# An antibody Fv against a DUF4224 domain-containing protein

The binder covers a helical face of a DUF4224 domain-containing protein, a largely hydrophobic strip with acidic residues towards either end and a loop alongside. The structures are all models, and every effect on binding is a computed judgement of a predicted interface, with nothing measured.

Target sequence: MNFTITEAEVIRLTGYSRQQLRRLRQGFAQNKGGKEYVADPVLRQGIDWQRYGRAVLYNDCVIGLLMIRKDGA

Starting Fv: VH: QVQLVQSGAEVKKPGSSVKVSCKASGDNFDNRFISWVRQAPGQGLEWMGGILAYHNPTNYAPKFQDTVTITADKSTNTVYMEMRSLRSEDTAVYYCASLLVTATGPPRLDPWGQGTLVTVSS VL: QSALTQPASVSGSPGQSITISCTGTSSDVGRLEYVSWYQQHPGKAPKLMIFDVSERPSGVSNRFSGSKSGNTASLTISGLQVEDEADYYCSSIRRRGLRIVFGGGTKLTVL

A model of the two together, with the target as the first chain:
Amino acid sequence: MNFTITEAEVIRLTGYSRQQLRRLRQGFAQNKGGKEYVADPVLRQGIDWQRYGRAVLYNDCVIGLLMIRKDGA
Amino acid sequence: QVQLVQSGAEVKKPGSSVKVSCKASGDNFDNRFISWVRQAPGQGLEWMGGILAYHNPTNYAPKFQDTVTITADKSTNTVYMEMRSLRSEDTAVYYCASLLVTATGPPRLDPWGQGTLVTVSS
Amino acid sequence: QSALTQPASVSGSPGQSITISCTGTSSDVGRLEYVSWYQQHPGKAPKLMIFDVSERPSGVSNRFSGSKSGNTASLTISGLQVEDEADYYCSSIRRRGLRIVFGGGTKLTVL
Repeated sequence: MNFTITEAEVIRLTGYSRQQLRRLRQGFAQNKGGKEYVADPVLRQGIDWQRYGRAVLYNDCVIGLLMIRKDGA
Repeated sequence: QVQLVQSGAEVKKPGSSVKVSCKASGDNFDNRFISWVRQAPGQGLEWMGGILAYHNPTNYAPKFQDTVTITADKSTNTVYMEMRSLRSEDTAVYYCASLLVTATGPPRLDPWGQGTLVTVSS
Repeated sequence: QSALTQPASVSGSPGQSITISCTGTSSDVGRLEYVSWYQQHPGKAPKLMIFDVSERPSGVSNRFSGSKSGNTASLTISGLQVEDEADYYCSSIRRRGLRIVFGGGTKLTVL
């Protein structure tokens, strides 16, 4: 797998924030009205992204995936 | 280098469906947003929608959103466009075209398939 | 219905230069981003002549050039030749949603 794109590049190319990308990698949970709402990760480690030390690198294919998801924003 | 080869011409009756295929040969299928563009006789080019083989997200022009379904089969590097509830005004040449989506180059819609004539008549 | 406006036709004589315009709108749908130009001869698929406003694919003559100023893109064909007679379409590729919009097309006649 080719993990060659930096998170800064992904942000620059797609307009996603660092926090949005983190949520796509890790998922998140929130409570509303006493009920927990959970979002599963959208991006899969080892497929869409990988950690190399402190850096997160992305598969080149992620750029198109993220561009499509921003339609209608 | 990629090439797009489409299925053959179709003759259909109003109210039926058609499914046109677009087979991509070459590399980087996952990075390609395969778009569908139609051209009615004597008319201009009209974008219908497309699919990215990576996770299969789609986007459609609003005009086609209710009648067109675009899918991909990664095992054969083939994209399909299915149009339902055909009308005579859907008679057109249907092209697939590839947009390579990477971080390193400007997007370009190239190459194009050879086109598929779909004729809808009673 | 096209968000990109092109003249219906233009004409020129062999050896002259001609320019085809493509005007978008201020709306999201009509905004010019990655502008491309296509040549289409009768019965043939469109051929990419210019992408990203001014870039030529390999194999496209340097007689074809593209530019953009504000919300208007232009295709210029210098040294006009009879085989340049065709329909020409501009397009904008929108990064948001990967939407593609085409102009209405311009018929070029070489007299």

H: and L: mark the binder's heavy and light chains, each numbered sequentially, and residues without a prefix belong to the target. At the start, the H2 loop lies across Leu65 and Ile68 and reaches Asp48, H3 meets Asp60, Ile63 and Gly64, and L3 covers Met67, Lys70 and Asp71. Each candidate is built on the baseline, the best design so far, and compared with it.

## The H2 loop and the Asp48 edge

The first candidate is H:P57Y, and the modelled interaction gets much weaker. H:Pro57 rests against Leu65 and Ile68, whereas the tyrosine version cannot be placed reliably on the target. Proline may suit this spot because it is compact and restrains the loop, and tyrosine offers neither property.

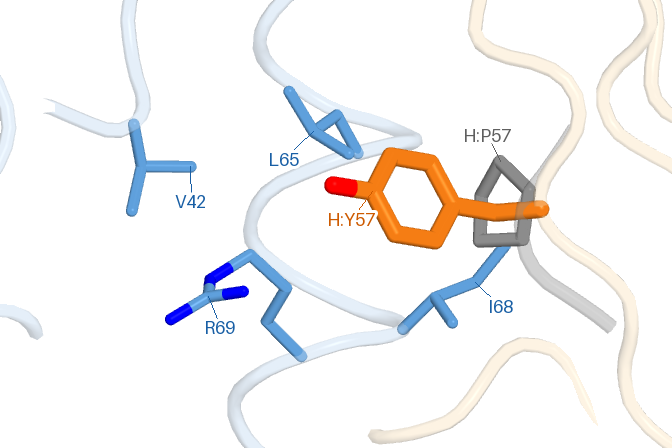
H:P57Y beside Val42, Leu65, Ile68 and Arg69, with the old side chain gray, the new one orange and target residues blue. Throughout, dashed lines are the polar contacts of just the one model drawn; the text counts only contacts that most of the models share.

With H:Y54D and H:H55R together, the modelled interaction strengthens. H:Tyr54 gives up a hydrogen bond to Asp48 and its packing there and on Cys61, Val62 and Leu65, and the aspartate finds no lasting partner. H:Arg55 keeps the histidine's contact with Leu65 and replaces its hydrogen bond to Asp48 with a salt bridge, despite the like charge of Arg44 nearby. That charge pairing is a plausible source of the gain, though the changes are not separated. Both enter the baseline.

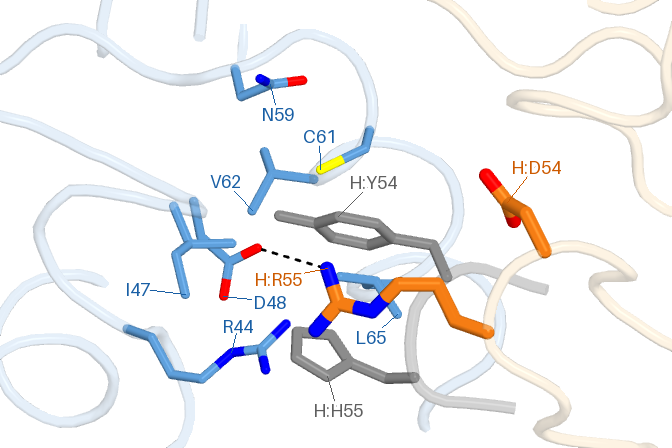
H:Y54D and H:H55R near Arg44, Asp48, Cys61 and Leu65.

## The central helix and the light chain

Pairing H:V101I with L:G97P weakens the modelled interaction. Isoleucine covers Ile63 and Gly64 just as valine does. L:Gly97, however, makes a main-chain hydrogen bond with Met67, and the proline loses it and leans on Lys70 instead. Proline has no amide hydrogen and restricts the backbone, so I suspect that change more. The baseline stays.

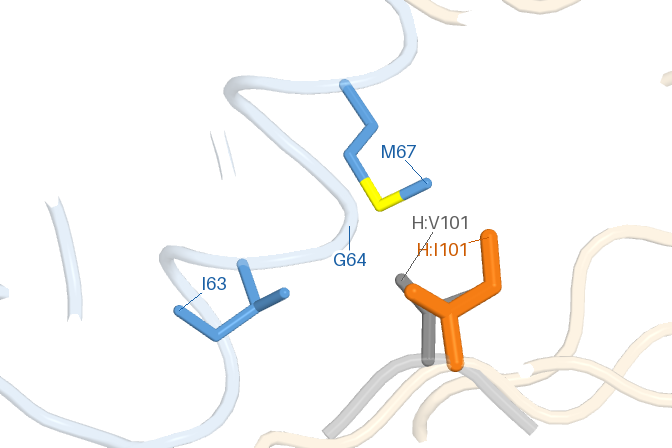
H:V101I against Ile63, Gly64 and Met67.

L:R31K, on its own, makes the modelled interaction stronger and is carried forward. Neither arginine nor lysine at this L1 position holds a contact with the target, so the contacts leave the gain unexplained.

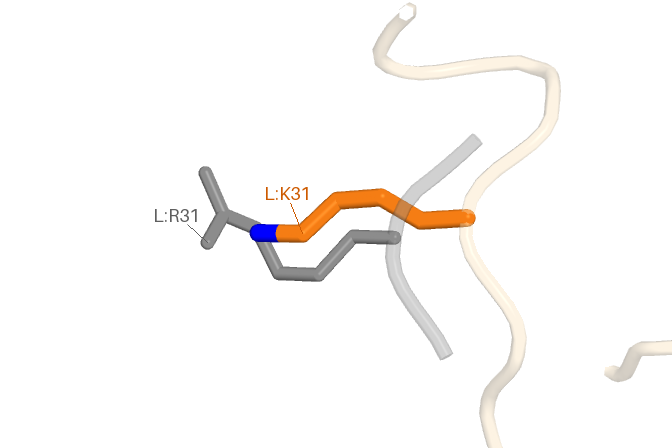
L:R31K, with no target residue close enough to draw.

## H1 and H2 along the helix

Next come H:R32Y and H:R55N, which leave the modelled interaction far weaker. The complex is too uncertain to read new contacts from. H:Arg32 has no steady partner in the baseline, while H:Arg55 supplies the salt bridge to Asp48, which a short, neutral asparagine cannot make. The change at H:32 could also disturb its loop, and neither is kept.

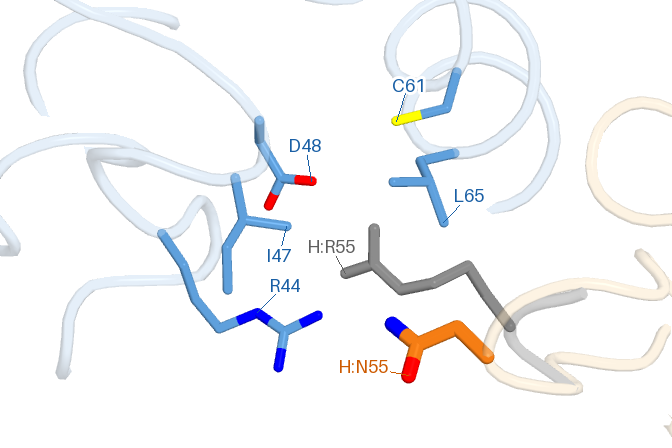
H:R55N laid onto the earlier design's pose, near Arg44, Asp48 and Leu65.

When H:F33P accompanies H:R55N, the modelled interaction again weakens greatly. H:Asn55 only grazes Arg44, having lost both Asp48 and Leu65, and H:Pro33 meets Gly64 where the phenylalanine covered Ile68. The binder shifts: H:Asp54 gains a salt bridge to Arg44, but H3 loses contacts with Asp60. These last two candidates share the loss of H:Arg55, which suggests it matters without proving it. The baseline is unchanged.

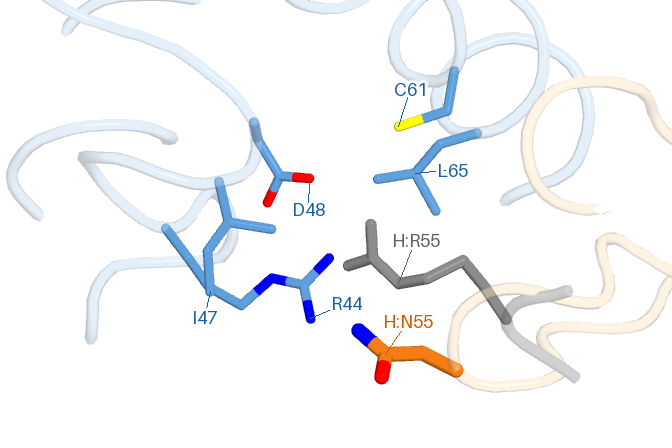
H:R55N among Arg44, Ile47, Asp48, Cys61 and Leu65.

A much weaker modelled interaction follows from H:L52I with H:T58A, and no dependable binding position emerges. In the baseline, H:Leu52 fits over Gly64, Leu65 and Ile68, while H:Thr58 merely brushes Ile68. Isoleucine branches closer to the backbone than leucine and may fit poorly against the helix, though the alanine could contribute. Both are dropped.

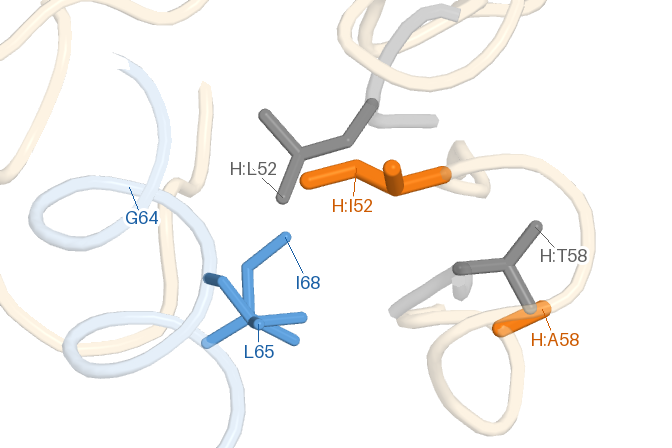
H:L52I and H:T58A beside Gly64, Leu65 and Ile68.

## Both ends of the helix

The next candidate combines H:N31L, H:D54Y, L:R96I and L:R99K, and the modelled interaction gets stronger. H:Leu31 settles against Asp60 and Cys61, which the asparagine only skims. The restored H:Tyr54 hydrogen-bonds to Asp48 and lies against it, Cys61 and Leu65, now alongside H:Arg55, which adds a hydrogen bond to the Val42 backbone.

At the other end, L:Ile96 contacts Thr14 and Asp71 as well as Lys70, and removes a positive charge from beside that lysine. L:Lys99 forms a salt bridge with Asp71, which the arginine makes in the starting design but no longer holds in the baseline. Any of these could help, and all four are adopted.

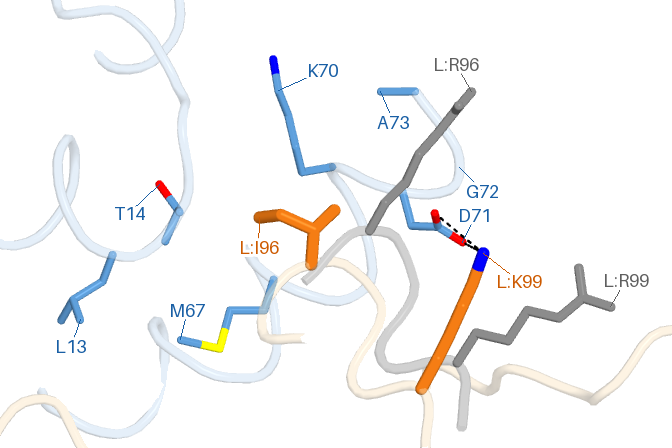
L:R96I and L:R99K near Thr14, Met67, Lys70 and Asp71.

## The hydrophobic strip and the H3 loop

H:L52F plus L:L98K gives a weaker modelled interaction. Phenylalanine still covers Gly64, Leu65 and Ile68, but the lysine leaves the leucine's place on Met67 and Ile68 to hydrogen-bond with the Asp71 backbone. H3 also loses contacts with Asp60 and Ile5. Uncovering a hydrophobic patch may be costly, or the larger ring may displace H3. The baseline keeps both leucines.

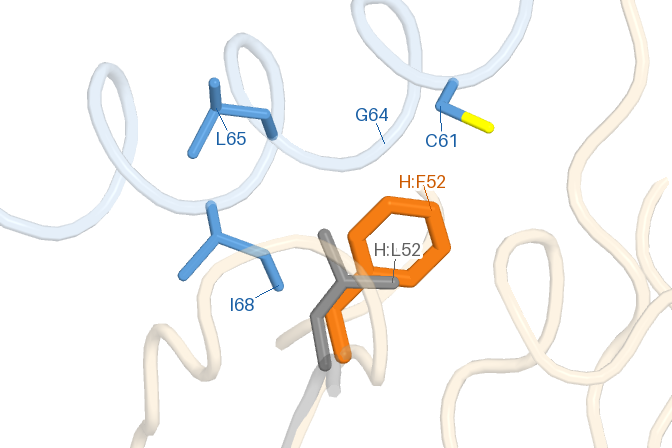
H:L52F over Cys61, Gly64, Leu65 and Ile68.

The modelled interaction grows stronger with H:G105S and H:P107L, so both join the baseline. Neither position has a lasting target contact before or after. Replacing glycine and proline could alter the preferred shape of H3, but the contacts themselves offer no explanation.

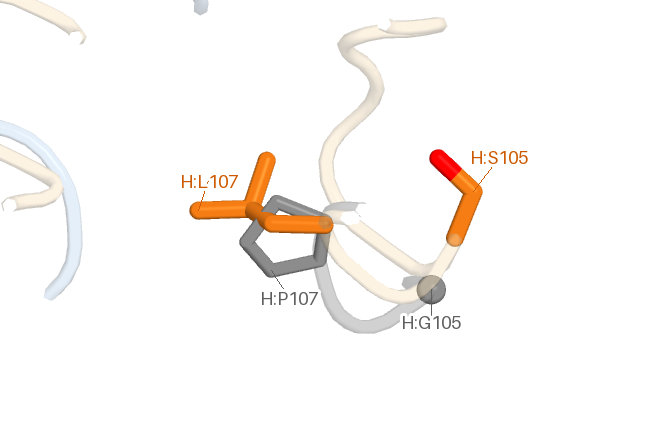
H:G105S and H:P107L, with no target residue near enough to show.

Introducing H:V101N and L:L98N makes the modelled interaction far weaker, leaving no trustworthy arrangement of the complex. The baseline valine covers Ile63 and Gly64, and the leucine covers Met67 and Ile68. Asparagine is similar in size, but its amide needs hydrogen-bond partners that these nonpolar side chains cannot supply. That probably explains the loss, though the share of each change is unknown. Neither is retained.

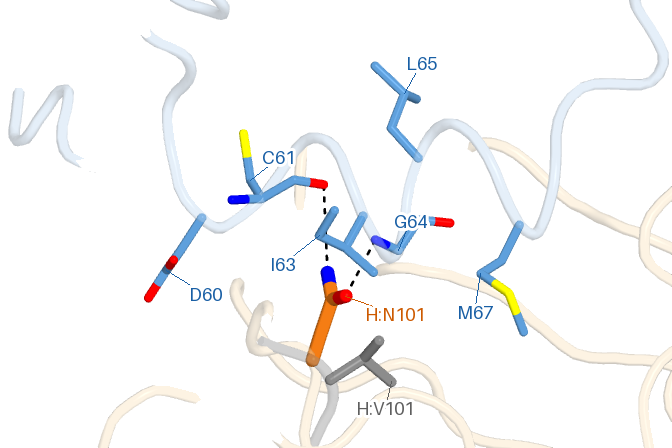
H:V101N facing Asp60, Ile63, Gly64 and Met67.

## The H2 and L3 flanks

With H:T58G alone, the modelled interaction is about the same, and the baseline stays. Threonine and glycine both sit at the very edge of contact with Ile68. The side chain seems dispensable, which points towards H:L52I as the likelier cause of the earlier loss with H:T58A.

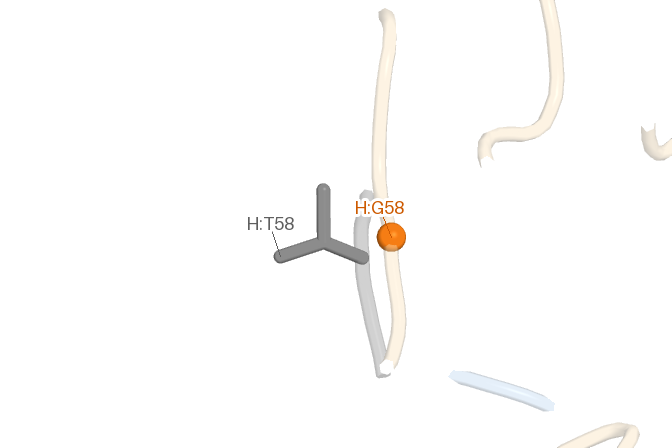
H:T58G, with no target residue close enough to be included.

Under H:R55G and L:L98G, the modelled interaction weakens sharply. H:Gly55 loses the Asp48 salt bridge and the Val42 hydrogen bond, and hardly reaches Leu65. L:Gly98 loses Met67 and keeps only a trace of contact with Ile68. Neighbouring contacts with Asp60, Ile63 and Ile5 go too. Removing side chains on both flanks probably loosens the whole fit, and the candidate is set aside.

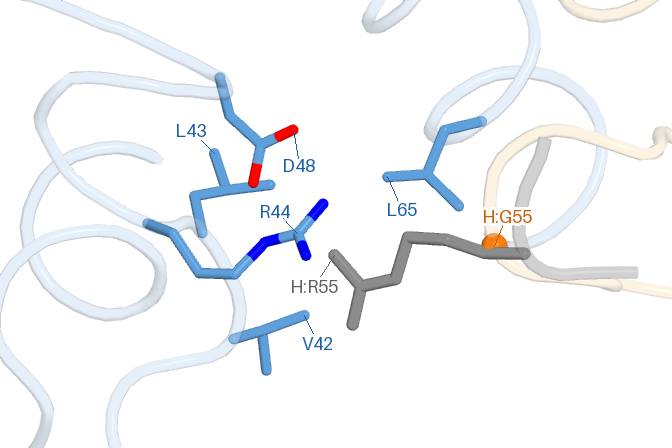
H:R55G near Val42, Arg44, Asp48 and Leu65.

For H:F33I with L:I96W, the result is a weaker modelled interaction. H:Ile33 still contacts Ile68, as the phenylalanine does. L:Trp96 keeps Thr14 but trades Lys70 and Asp71 for Gly15, and H:Asn59 loses its hydrogen bond to Asp71. The indole may be too bulky for the isoleucine's place, although a smaller side chain at H:33 could also cost something. The baseline stands.

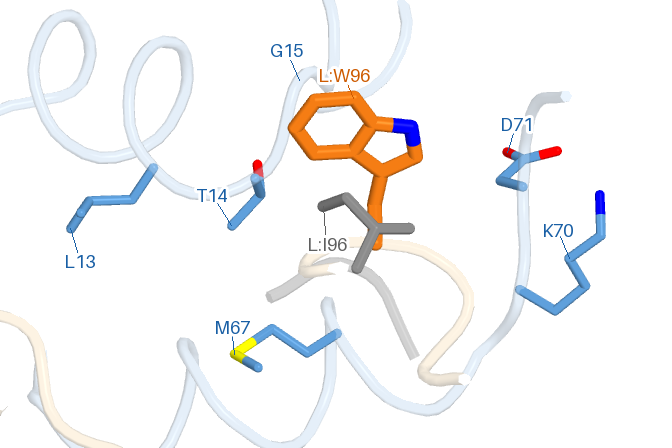
L:I96W beside Thr14, Gly15, Lys70 and Asp71.

L:I96R together with L:G97N also weakens the modelled interaction and is not kept. The arginine only skirts Met67, Lys70 and Asp71, giving up the isoleucine's closer fit and its contact with Thr14. L:Asn97 rests against Asp71 but lacks the main-chain bond to Met67, and the H:Asn59 bond to Asp71 disappears. Since proline loses the Met67 bond too, this turn may need glycine's backbone freedom.

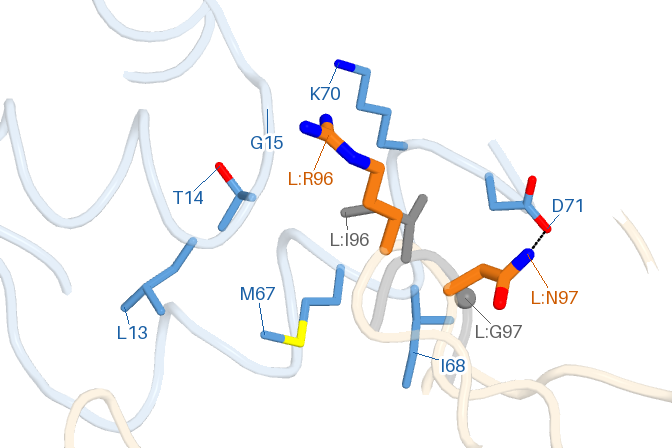
L:I96R and L:G97N near Thr14, Met67, Lys70 and Asp71.

## The whole interface

The best design is the baseline reached with H:G105S and H:P107L. It also carries H:N31L, H:H55R, L:R31K, L:R96I and L:R99K, with H:Tyr54 back as it began. Its modelled interaction is far stronger than the starting design's, and its interface is predicted with confidence.

Final Fv: VH: QVQLVQSGAEVKKPGSSVKVSCKASGDNFDLRFISWVRQAPGQGLEWMGGILAYRNPTNYAPKFQDTVTITADKSTNTVYMEMRSLRSEDTAVYYCASLLVTATSPLRLDPWGQGTLVTVSS VL: QSALTQPASVSGSPGQSITISCTGTSSDVGKLEYVSWYQQHPGKAPKLMIFDVSERPSGVSNRFSGSKSGNTASLTISGLQVEDEADYYCSSIRRIGLKIVFGGGTKLTVL

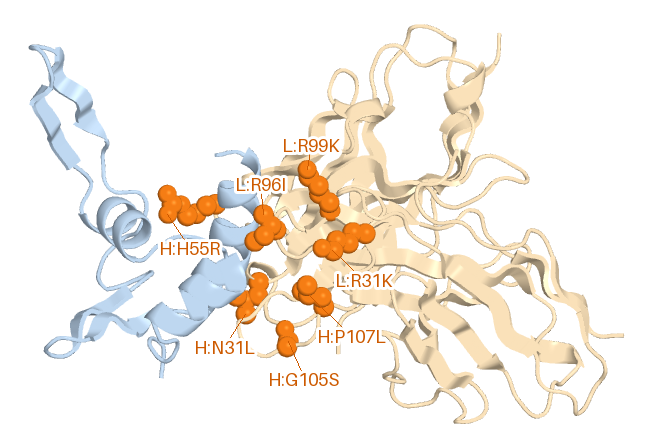
The final complex, with the target pale blue, the binder pale orange and side chains that differ from the start as orange spheres.

The predictions favor close-fitting nonpolar side chains over the strip from Ile63 to Ile68: H:Leu52, H:Pro57, H:Phe33, H:Val101 and L:Leu98. They favor polar partners at its edges. H:Arg55 and H:Tyr54 meet Asp48, L:Lys99 and H:Asn59 meet Asp71, and the H:Ala103 backbone bonds to Asp60. Medium-sized aliphatic residues suit the rim, with H:Leu31 by Cys61 and L:Ile96 between Thr14 and Lys70, while L:Gly97 appears to let the main chain reach Met67.

The models argue against tyrosine at H:57 and, less directly, against reshaping H:Leu52, shortening H:Arg55, replacing L:Gly97, putting tryptophan or arginine at L:96, or placing polar residues over the hydrophobic strip. Most of those changes come in pairs, so their individual effects remain inferences. Positions outside the contact surface, in L1 and H3, are also worth varying, since changes there improve predicted binding.